Reading an antibody interface on a carrier domain, one swap at a time

How does an antibody hold a surface that is greasy in the middle and acidic almost everywhere around it? That is the chemical problem here. The target is a carrier domain-containing protein from Paenibacillaceae, a small helical protein; carrier domains ferry attached intermediates between enzymes. The binder is an antibody Fv, made of a heavy chain (VH) and a light chain (VL). Every structure and every ranking discussed below comes from computation, not from an experiment, so whether any of these designs really binds is unknown.

Target sequence: MEIKTDAKSAAVETFIRQVCKEKMNVEVPDRVDPSHPIEQAFELDSISMFELIVNLEEEYGIRIADAEVEQVGNMNLVELASYLERRQASG

Starting design: VH: QVHLEESGGGLVKPGGSLRLSCVASGFTFEDYDMSWIRQAPGKGLEWLSYITYRRDRTSNADSMKGRFTISRDNARSSLYLQVHSLRVEDTAVYYCARGFNDHWVSPFAGDHWGQGTLVTVSS VL: QSALTQPPSASGTPGQRVTISCSGSSSNVRLLFVHWYQQLPGTAPKLLIYSNDKRDSGVPDRFSGSRSGTSASLAISGLRSEDEADYYCAAFVRHPTVGVFGTGTKVTVL

Structure prediction before any mutation:
């Protein structure tokens, strides 16, 4: 568990915390293990995970295909930040 | 065999209250999200509310705001809907439904439904 | 009012293919994991298709679901008289984050 957050993954974590509190009314842990999948790390249920997916699409201007939703939820913060960057560049 | 049995419906006057119940069997009730859905006579399905198995978090349709309260009792394998300030337009069959067992699949209505309980609001 | 619109009716003769559309009522409606339910007269709804295209256990393979862009579709091939029922789509919509049922489609077998 030597994964370190960088500026991009820290920004994604900040966004997740903000949207959970402000838009979703979902309580999340004060600390997360950045090596864990985001569903586990933020203790999200299926509805909350769905809400987060929609908010990620809006914030990052992307579309997450239904087939990728489980994959996204199984990403840790570093993987998620990389995924979002790739999808924003989609070409 | 998964089974859901709604009860508590009946004839009630406008302004009245009812408590609807749904008793579950054939599965581990405390491991599932649960929902209430209604259908007015001759109309379509309307999602009302769900309650998660984790932390009993609830979400309600705007049409219920302030008048309906969902709750669950895991020890009794029971789901409840407390309805207040009933109106004629609340006349409907009320269904309970079990959420999907796969957290990645469904946000709300699920894979098994009860047969419903009729609420008639009439003066 | 529903955020998901279906045609109010569809019909076919035995053996034909019938399709039912389910589409968001505005460009802001986000469809995610569309489900389909069958409701025979006087009965509770029964799950047919979940997560866009997966059949529930025991559902014949002549029922199929698909999703394209902002809409979803249920197809019934090899139409039979027992398929005469109301059909509803259901999907997750954003803000508020809730489940929504479509307006319903009555399928008639001629």
């Amino acid at each position: 568990m030597e994964i370190k957050t960088d500026a991009k993954s820290a920004a994604v974590e900040t966004f997740i915390r903000q949207v959970c509190k402000e838009k979703m009314n979902v309580e999340v842990p004060d600390r997360v293990d950045p090596s864990h999948p985001i569903e586990q790390a933020f203790e999200l249920d299926s509805i909350s995970m769905f809400e987060l997916i929609v908010n990620l699409e809006e914030e990052y201007g992307i579309r997450i295909a239904d087939a990728e939703v489980e994959q996204v939820g199984n990403m840790n913060l570093v993987e998620l930040a990389s995924y979002l960057e790739r999808r924003q560049a989609s070409g | 065999q998964v089974h859901l049995e709604e009860s508590g419906g009946g004839l009630v006057k406008p302004g009245g209250s009812l408590r609807l119940s749904c008793v579950a069997s054939g599965f581990t009730f405390e491991d599932y999200d649960m929902s209430w859905i209604r259908q007015a006579p001759g109309k379509g399905l309307e999602w009302l509310s769900y309650i998660t198995y984790r932390r009993d978090r609830t979400s309600n349709a705007d049409s219920m705001k302030g008048r309906f309260t969902i709750s669950r009792d895991n020890a009794r394998s029971s789901l409840y809907l407390q309805v207040h300030s009933l109106r004629v337009e609340d006349t409907a069959v009320y269904y309970c439904a079990r959420g999907f067992n796969d957290h990645w699949v469904s946000p709300f209505a699920g894979d098994h439904w009860g047969q419903g309980t009729l609420v008639t609001v009439s003066s | 009012q529903s955020a998901l619109t279906q045609p109010p009716s569809a019909s076919g003769t035995p053996g034909q293919r019938v399709t039912i559309s389910c589409s968001g009522s505005s460009s802001n409606v986000r469809l995610l994991f569309v489900h389909w339910y069958q409701q025979l007269p006087g009965t509770a709804p029964k799950l047919l298709i979940y997560s866009n295209d997966k059949r529930d256990s025991g559902v014949p393979d002549r029922f199929s679901g698909s999703r394209s862009g902002t809409s979803a579709s249920l197809a019934i091939s090899g139409l039979r008289s027992e398929d005469e029922a109301d059909y509803y789509c259901a999907a997750f919509v954003r803000h508020p984050t809730v489940g929504v049922f479509g307006t319903g489609t009555k399928v008639t077998v001629l």

Residues are numbered sequentially along each chain as shown, not by an antibody numbering scheme. On the target, the greasy patch includes I47, M49, F50, V54 and V69. Around it stand the acids E39, E43, D45, E51, E57, D66 and E70, with R63 as a lone positive charge. In the starting model, VH W104 and P107 and VL F33 and F92 cover greasy surface, while arginines on both chains reach for the acids. Each design below is compared with the running best, which changes only when a design is predicted to beat it.

What happens if two VL positions facing D66 are trimmed, with L32I in CDR-L1 and N52A in CDR-L2? Result: VL L32I/N52A is expected to bind about as well, so the running best stays. L32 only grazes the target's F50, D66 and V69, and I32 settles against D66. N52 hydrogen-bonds to D66, whereas A52 has no steady contact. VH R54 also loses a hydrogen bond to the backbone of L44. Alanine's side chain cannot hydrogen-bond, so the N52 bond is probably not worth much, though two swaps came together.

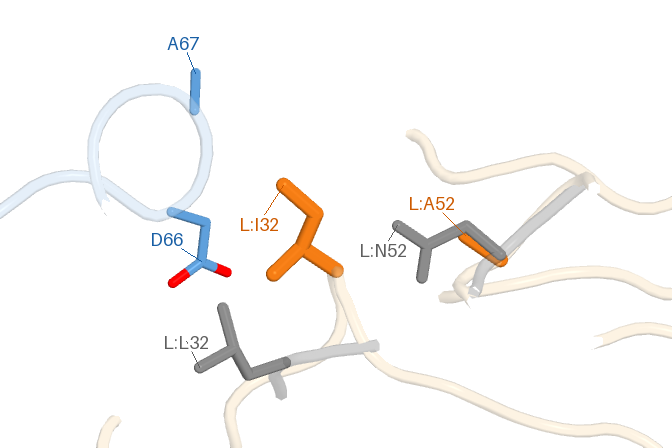
VL L32I/N52A near the target's D66 and A67, with old side chains in gray, new ones in orange and target residues in blue. The close-ups each come from a single predicted structure, whose polar contacts are dashed; the description keeps to bonds found in a majority of the models.

Does VL position 92, in CDR-L3, need an aromatic ring? Try F92L. Result: this design, too, is expected to match the running best, which is kept. F92 lies against the target's F50 and E51; L92 keeps F50 and lets go of E51. Leucine is still greasy, which may be why so little changes.

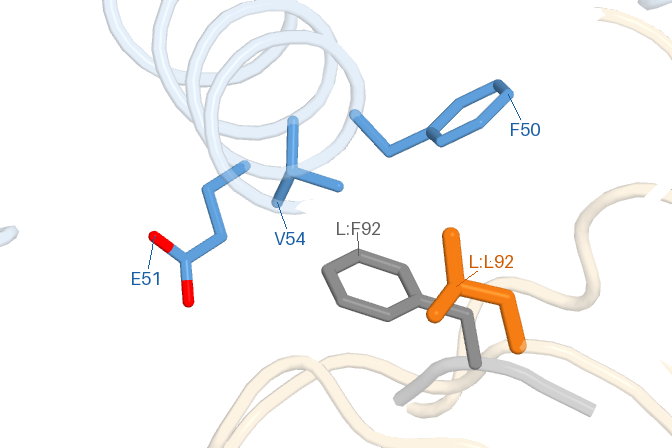
VL F92L beside the target's F50, E51 and V54.

Suppose VL N52 becomes a long, greasy side chain instead: N52M. What then? Result: no real change in binding is expected, and N52 stays in the running best. The hydrogen bond to D66 goes, M52 finds no steady partner on the target, and neighboring VL F33 loses its contact with D66. The likely inference is that the N52 bond contributes little.

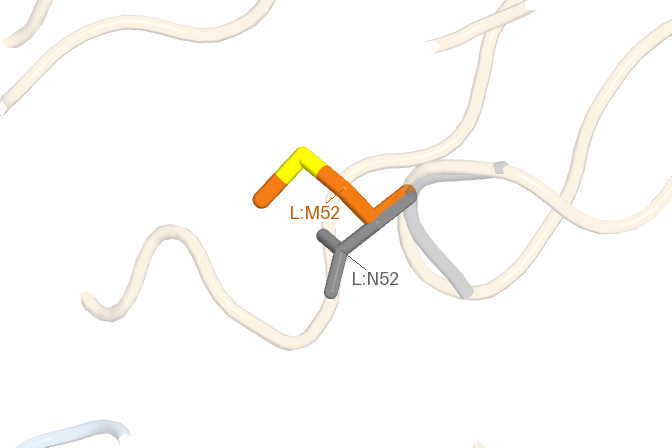
VL N52M, with no target residue close enough to be drawn.

Now back to VL position 32 in CDR-L1, this time with a much larger side chain: L32W. Result: VL L32W is expected to be a stronger binder, and it becomes the running best. Where L32 only brushed the surface, W32 lies against the target's F50, I53 and V54. Elsewhere VL R94 gains a salt bridge with E57, and VH R54 a hydrogen bond to the backbone of E43. A plausible reason is that a big aromatic side chain covers more of the greasy patch.

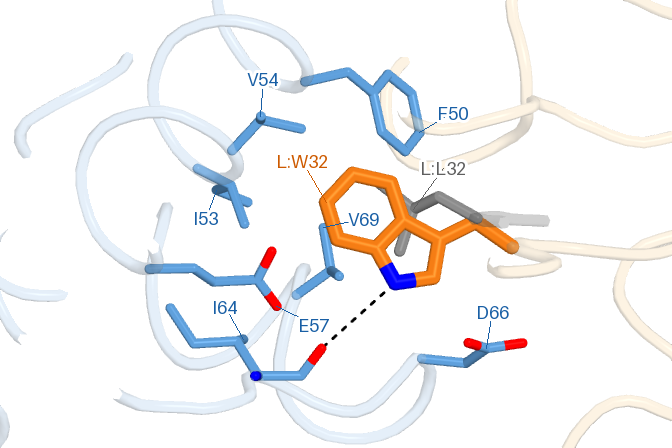
VL L32W among the target's F50, I53, V54, E57, I64, D66 and V69.

Can one design add a charge on VH and remove a side chain on VL? The swaps are VH H103R in CDR-H3 and VL N52G in CDR-L2. Result: VH H103R/VL N52G is expected to be a stronger binder, and both swaps are carried forward. H103 hardly meets the target's E39 and S46; R103 lies along E39 and forms a salt bridge with it. G52 gives up the bond to D66, but VL R30 now pairs with that same acid. On the other side of the ledger, VH R57 loses its hydrogen bond to S48 and VH P107 its contact with I47. Arginine's positive charge suits E39, but with two swaps made together the gain cannot be assigned to either.

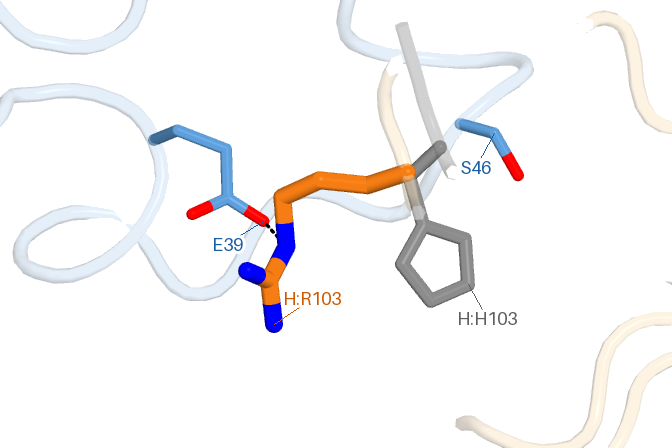
VH H103R facing the target's E39 and S46.

Is it tryptophan itself that VL position 32 needs, or would a smaller aromatic do? The swap is W32Y. Result: VL W32Y is expected to bind equally well, and W32 remains in the running best. In the current pose W32 rests against the target's D66 and A67, and Y32 touches the same two residues. Both side chains are large aromatics, which probably explains the tie.

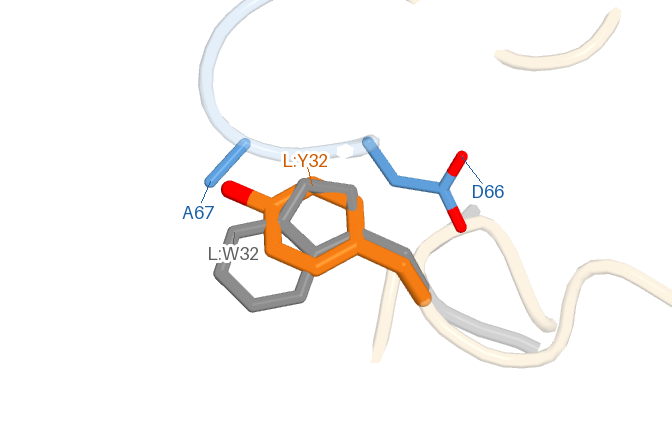
VL W32Y against the target's D66 and A67.

What if three positions change at once: VH R57K in CDR-H2, with VL H95S and T97I in CDR-L3? Result: VH R57K/VL H95S/T97I is expected to be a stronger binder and becomes the running best, with all three swaps kept. R57 lies against the target's V26 and pairs with D45 and E51. K57 keeps V26 and E51, drops the D45 pairing and hydrogen-bonds to the backbone of M24. H95 gives up its contact with V54, as S95 reaches nothing steadily. T97 only skims I47 and E51, while I97 lies firmly against F50 and E51. Greasy isoleucine suits F50, so it may contribute, but this design does not separate the three.

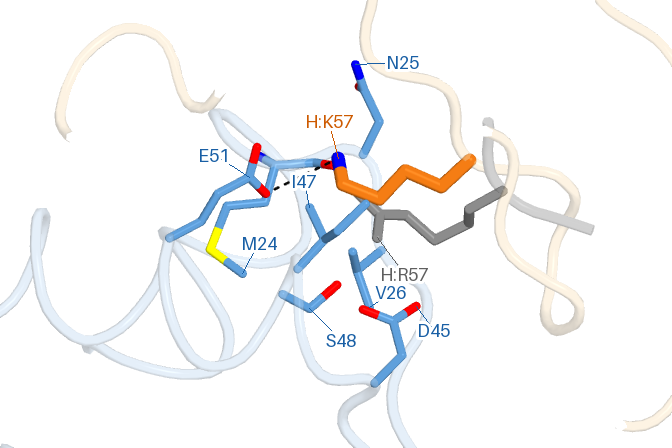
VH R57K near the target's M24, N25, V26, D45, I47, S48 and E51.

VL F33, in CDR-L1, sits against the target's F50, D66 and V69. Would adding a hydroxyl, F33Y, help it? Result: VL F33Y is expected to be a weaker binder, so F33 stays. Y33 keeps F50 and D66 and even gains a hydrogen bond to the backbone of D66, but it loses V69. The polar hydroxyl may simply sit poorly in a largely greasy spot.

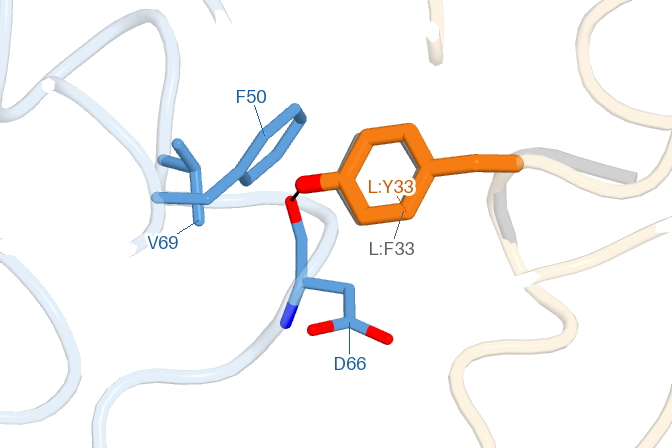
VL F33Y with the target's F50, D66 and V69.

Next, three swaps that keep broadly similar chemistry: VH T52Y in CDR-H2, VH W104Y in CDR-H3 and VL R30K in CDR-L1. Do they serve as well? Result: VH T52Y/W104Y/VL R30K is expected to be a weaker binder, and none is adopted. Y52 leaves D45 but keeps I47 and hydrogen-bonds to E51. W104 spans the target's E39, M49, V69, E70 and G73, and Y104 loses M49. K30 still pairs with D66 but now lies near the like charge of R63. VH R55 also loses hydrogen bonds to the backbones of E27 and E43. Tyrosine is smaller than tryptophan and may cover less, though the blame cannot be divided among three swaps.

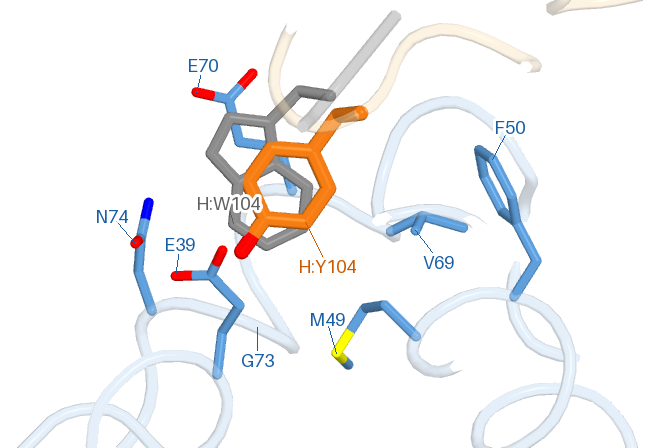
VH W104Y among the target's E39, M49, F50, V69, E70, G73 and N74.

With several acids nearby, could VH position 104 use a positive charge instead? Here W104R is tested alone. Result: VH W104R is expected to be a far weaker binder, and W104 stays. R104 gains a salt bridge with the target's E70, but the contacts with E39, M49, V69 and G73 are gone. The likely reading is that one charge pair does not repay the loss of a large greasy side chain.

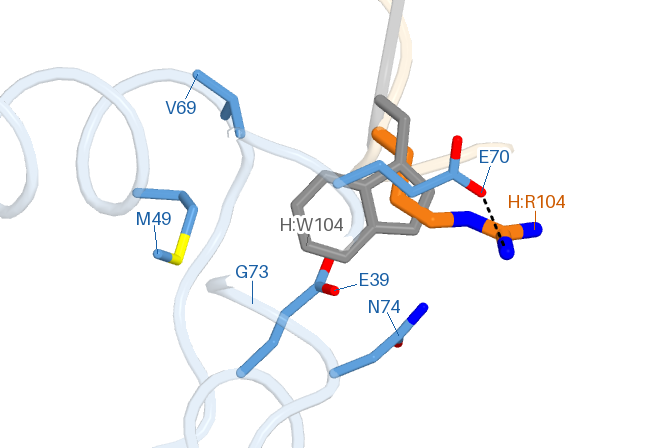
VH W104R with the target's E39, M49, V69, E70, G73 and N74.

Is the charge at VH position 103, in CDR-H3, essential? Replace it with a small polar side chain: R103T. Result: VH R103T is expected to be on a par with the running best, which keeps R103. The salt bridge with the target's E39 gives way to a hydrogen bond with the same acid. T103 also touches S46 and M49, and its own backbone hydrogen-bonds to S46. These polar contacts may make up for the missing charge.

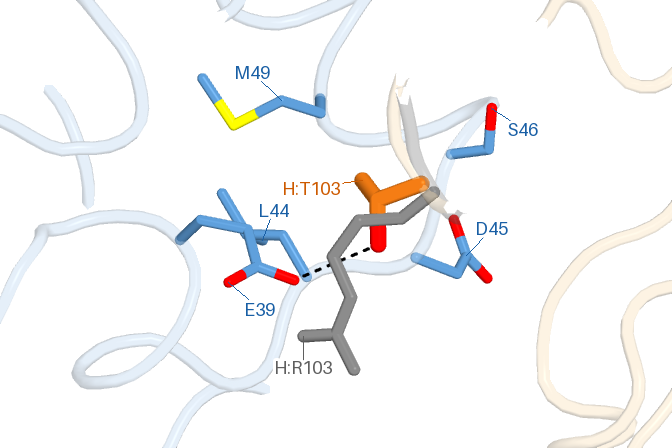
VH R103T near the target's E39, L44, D45, S46 and M49.

How much do the two VL arginines matter? The design pairs R30K in CDR-L1 with R94H in CDR-L3. Result: VL R30K/R94H is expected to be a weaker binder, and both arginines remain. R30 pairs with the target's D66; K30 moves to E57 and comes close to R63. R94 holds a salt bridge with E57 and lies against V54, and H94 keeps only V54. Histidine is mostly uncharged near neutral pH, so the lost charge at 94 may hurt, but the two swaps are not separated.

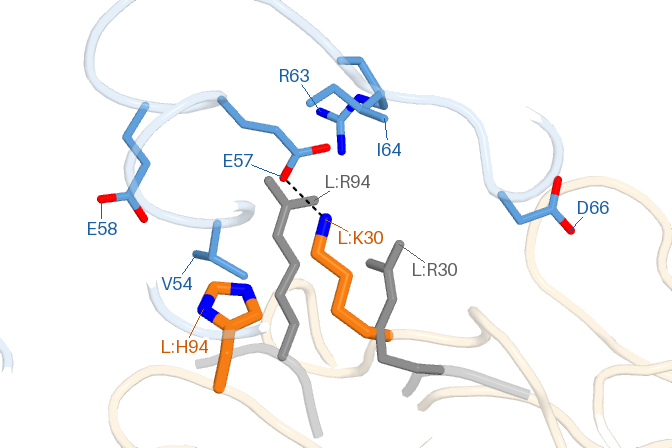
VL R30K/R94H near the target's V54, E57, E58, R63, I64 and D66.

Do quieter VH positions offer room for improvement? Take Y53S in CDR-H2, with V105L and F108M in CDR-H3. Result: VH Y53S/V105L/F108M is expected to perform about the same, and none of the swaps is carried forward. Neither Y53 nor S53 has a steady contact. V105 just reaches the target's S46, and L105 does not. F108 and M108 both rest against I47. With so little contact changed, a tie is unsurprising.

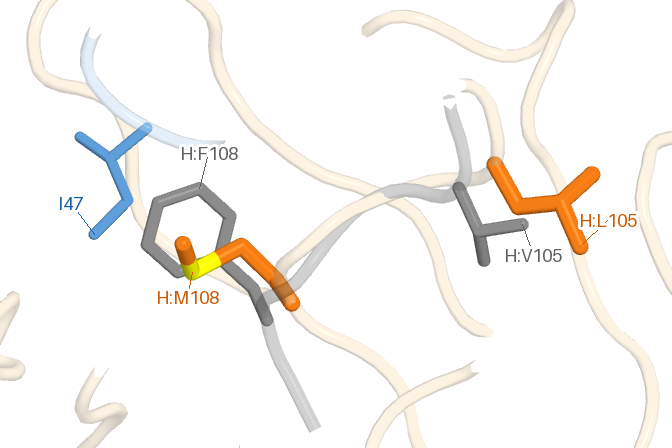
VH V105L/F108M near the target's I47.

VH D33, in CDR-H1, is an acid facing an acidic target, and it only grazes S46. Would a tyrosine do better? The swap is D33Y. Result: VH D33Y is expected to be a weaker binder, and D33 stays. Yet Y33 hydrogen-bonds to the target's D45 and to the backbone of I47, and lies against both residues. Meanwhile VH T52 loses D45 and VH K57 loses V26. The contacts do not clearly explain the drop; the bulkier side chain may disturb its neighbors.

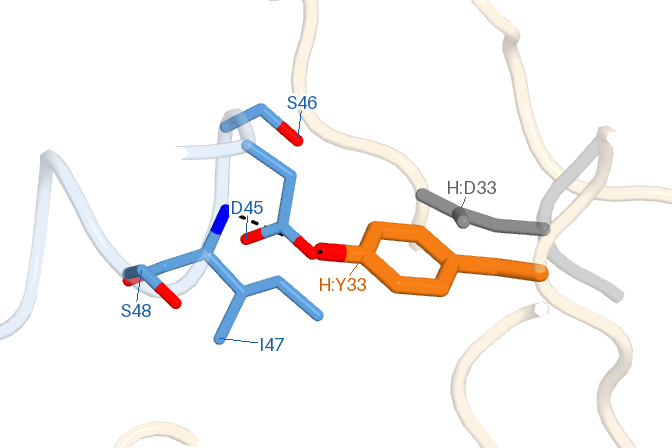
VH D33Y near the target's D45, S46, I47 and S48.

VH P107, in CDR-H3, touches the target's I47. What does a larger, greasy side chain do there? Try P107I. Result: VH P107I is expected to be a stronger binder, and it becomes the running best. I107 keeps I47 and adds S46 and F50. VH R54 now pairs with E39 and touches D45, while VH R103 lets go of E39. Isoleucine probably helps by covering more of the greasy surface.

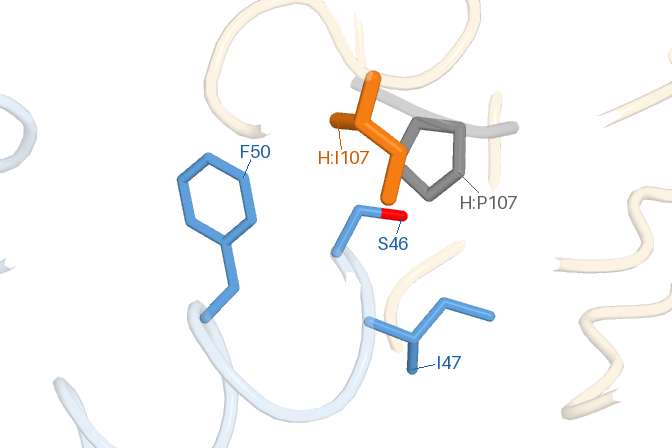
VH P107I against the target's S46, I47 and F50.

Can three side chains be cut back or simplified together: VH Y50M in CDR-H2, VH V105S in CDR-H3 and VL R94S in CDR-L3? Result: VH Y50M/V105S/VL R94S is expected to be a weaker binder, and all three are set aside. M50 actually sits more firmly on the target's I47 than Y50 did. S105 loses V105's contact with E70. S94 gives up the salt bridge with E57, though VL R30 picks up a pairing with that acid. VH I107 also comes away from I47. Serine carries no charge to offer E57, which may matter, but the swaps are not told apart.

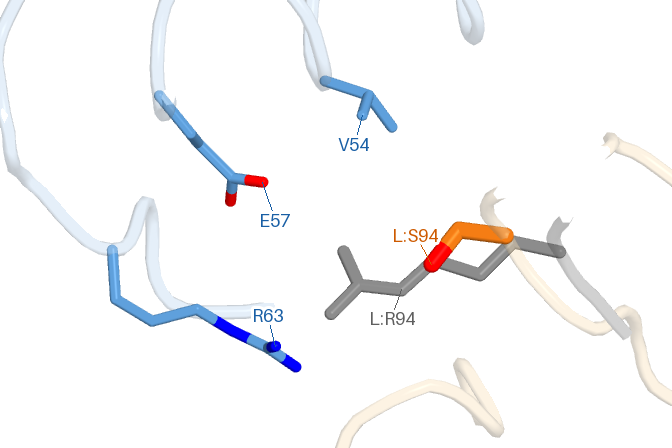
VL R94S near the target's V54, E57 and R63.

Finally for CDR-H2, does VH position 57 care which positive side chain it has? Put arginine back with K57R, and add V105I in CDR-H3. Result: VH K57R/V105I is expected to be no better and no worse, so K57 and V105 stay. R57 loses the hydrogen bond to the backbone of the target's M24 but keeps V26, D45, I47, S48 and the salt bridge with E51. I105 keeps E70 and adds F50 and V69. Lysine and arginine are both positively charged, which fits the tie.

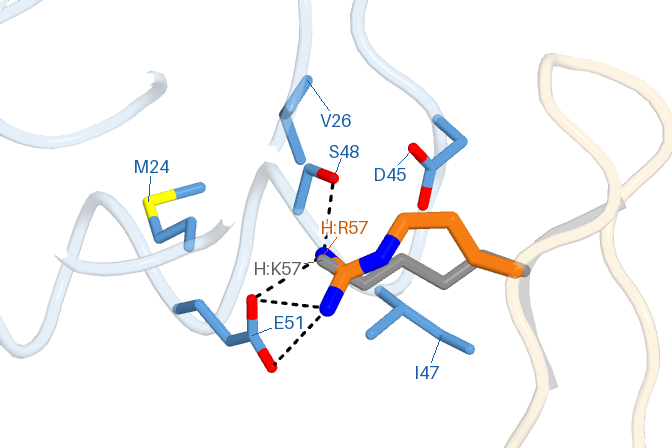
VH K57R among the target's M24, V26, D45, I47, S48 and E51.

Which design comes out on top? It is the one that took in VH P107I, and it also carries VH R57K and H103R and VL L32W, N52G, H95S and T97I. It is expected to be a far stronger binder than the starting design, and its modelled interface is a confident one.

Best design: VH: QVHLEESGGGLVKPGGSLRLSCVASGFTFEDYDMSWIRQAPGKGLEWLSYITYRRDKTSNADSMKGRFTISRDNARSSLYLQVHSLRVEDTAVYYCARGFNDRWVSIFAGDHWGQGTLVTVSS VL: QSALTQPPSASGTPGQRVTISCSGSSSNVRLWFVHWYQQLPGTAPKLLIYSGDKRDSGVPDRFSGSRSGTSASLAISGLRSEDEADYYCAAFVRSPIVGVFGTGTKVTVL

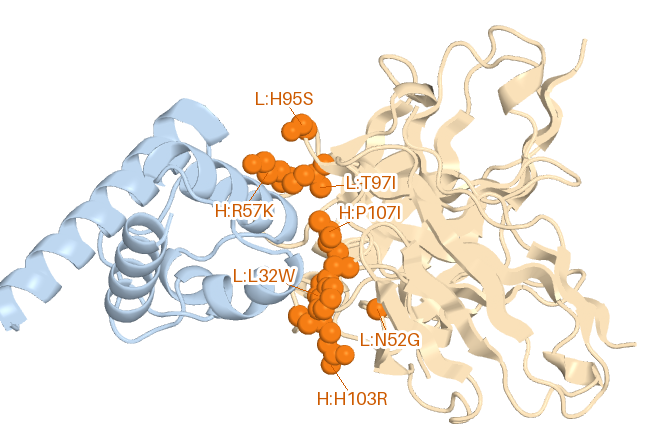
The whole best complex, with the target in pale blue, the binder in pale orange and the side chains that differ from the starting design as orange spheres.

So what does this target want from a binder? The predictions favor a greasy center first. VH 104 should stay a tryptophan, as arginine there alone is predicted to cost a great deal, and tyrosine appears only in a weaker mixed design. VH 107 favors isoleucine over proline, against S46, I47 and F50. VL 33 favors phenylalanine over tyrosine. VL 32 favors a large aromatic, with tryptophan and tyrosine about equal. VL 92 accepts phenylalanine or leucine against F50. Isoleucine at VL 97 is a reasonable choice, but its benefit was never isolated.

Around that center, the predictions favor positive charge facing the acids. VH 57 can be lysine or arginine, both able to pair with E51. VL 94 looks best as arginine, paired with E57, and VL 30 as arginine, paired with D66, though every swap at these two came mixed with others. VH 54 and 55, never changed, reach the E39 to D45 stretch and the loop around V26 in the best model. At VH 103, arginine and threonine are predicted to serve equally well.

What should be avoided? Chiefly, trading a large greasy contact for a single charge pair, adding a hydroxyl at VL 33, or placing tyrosine at VH 33. VL 52 seems free to vary, since losing its bond to D66 never led to a weaker prediction. And new contacts alone are no guarantee: VH D33Y gains several and is still expected to bind less well.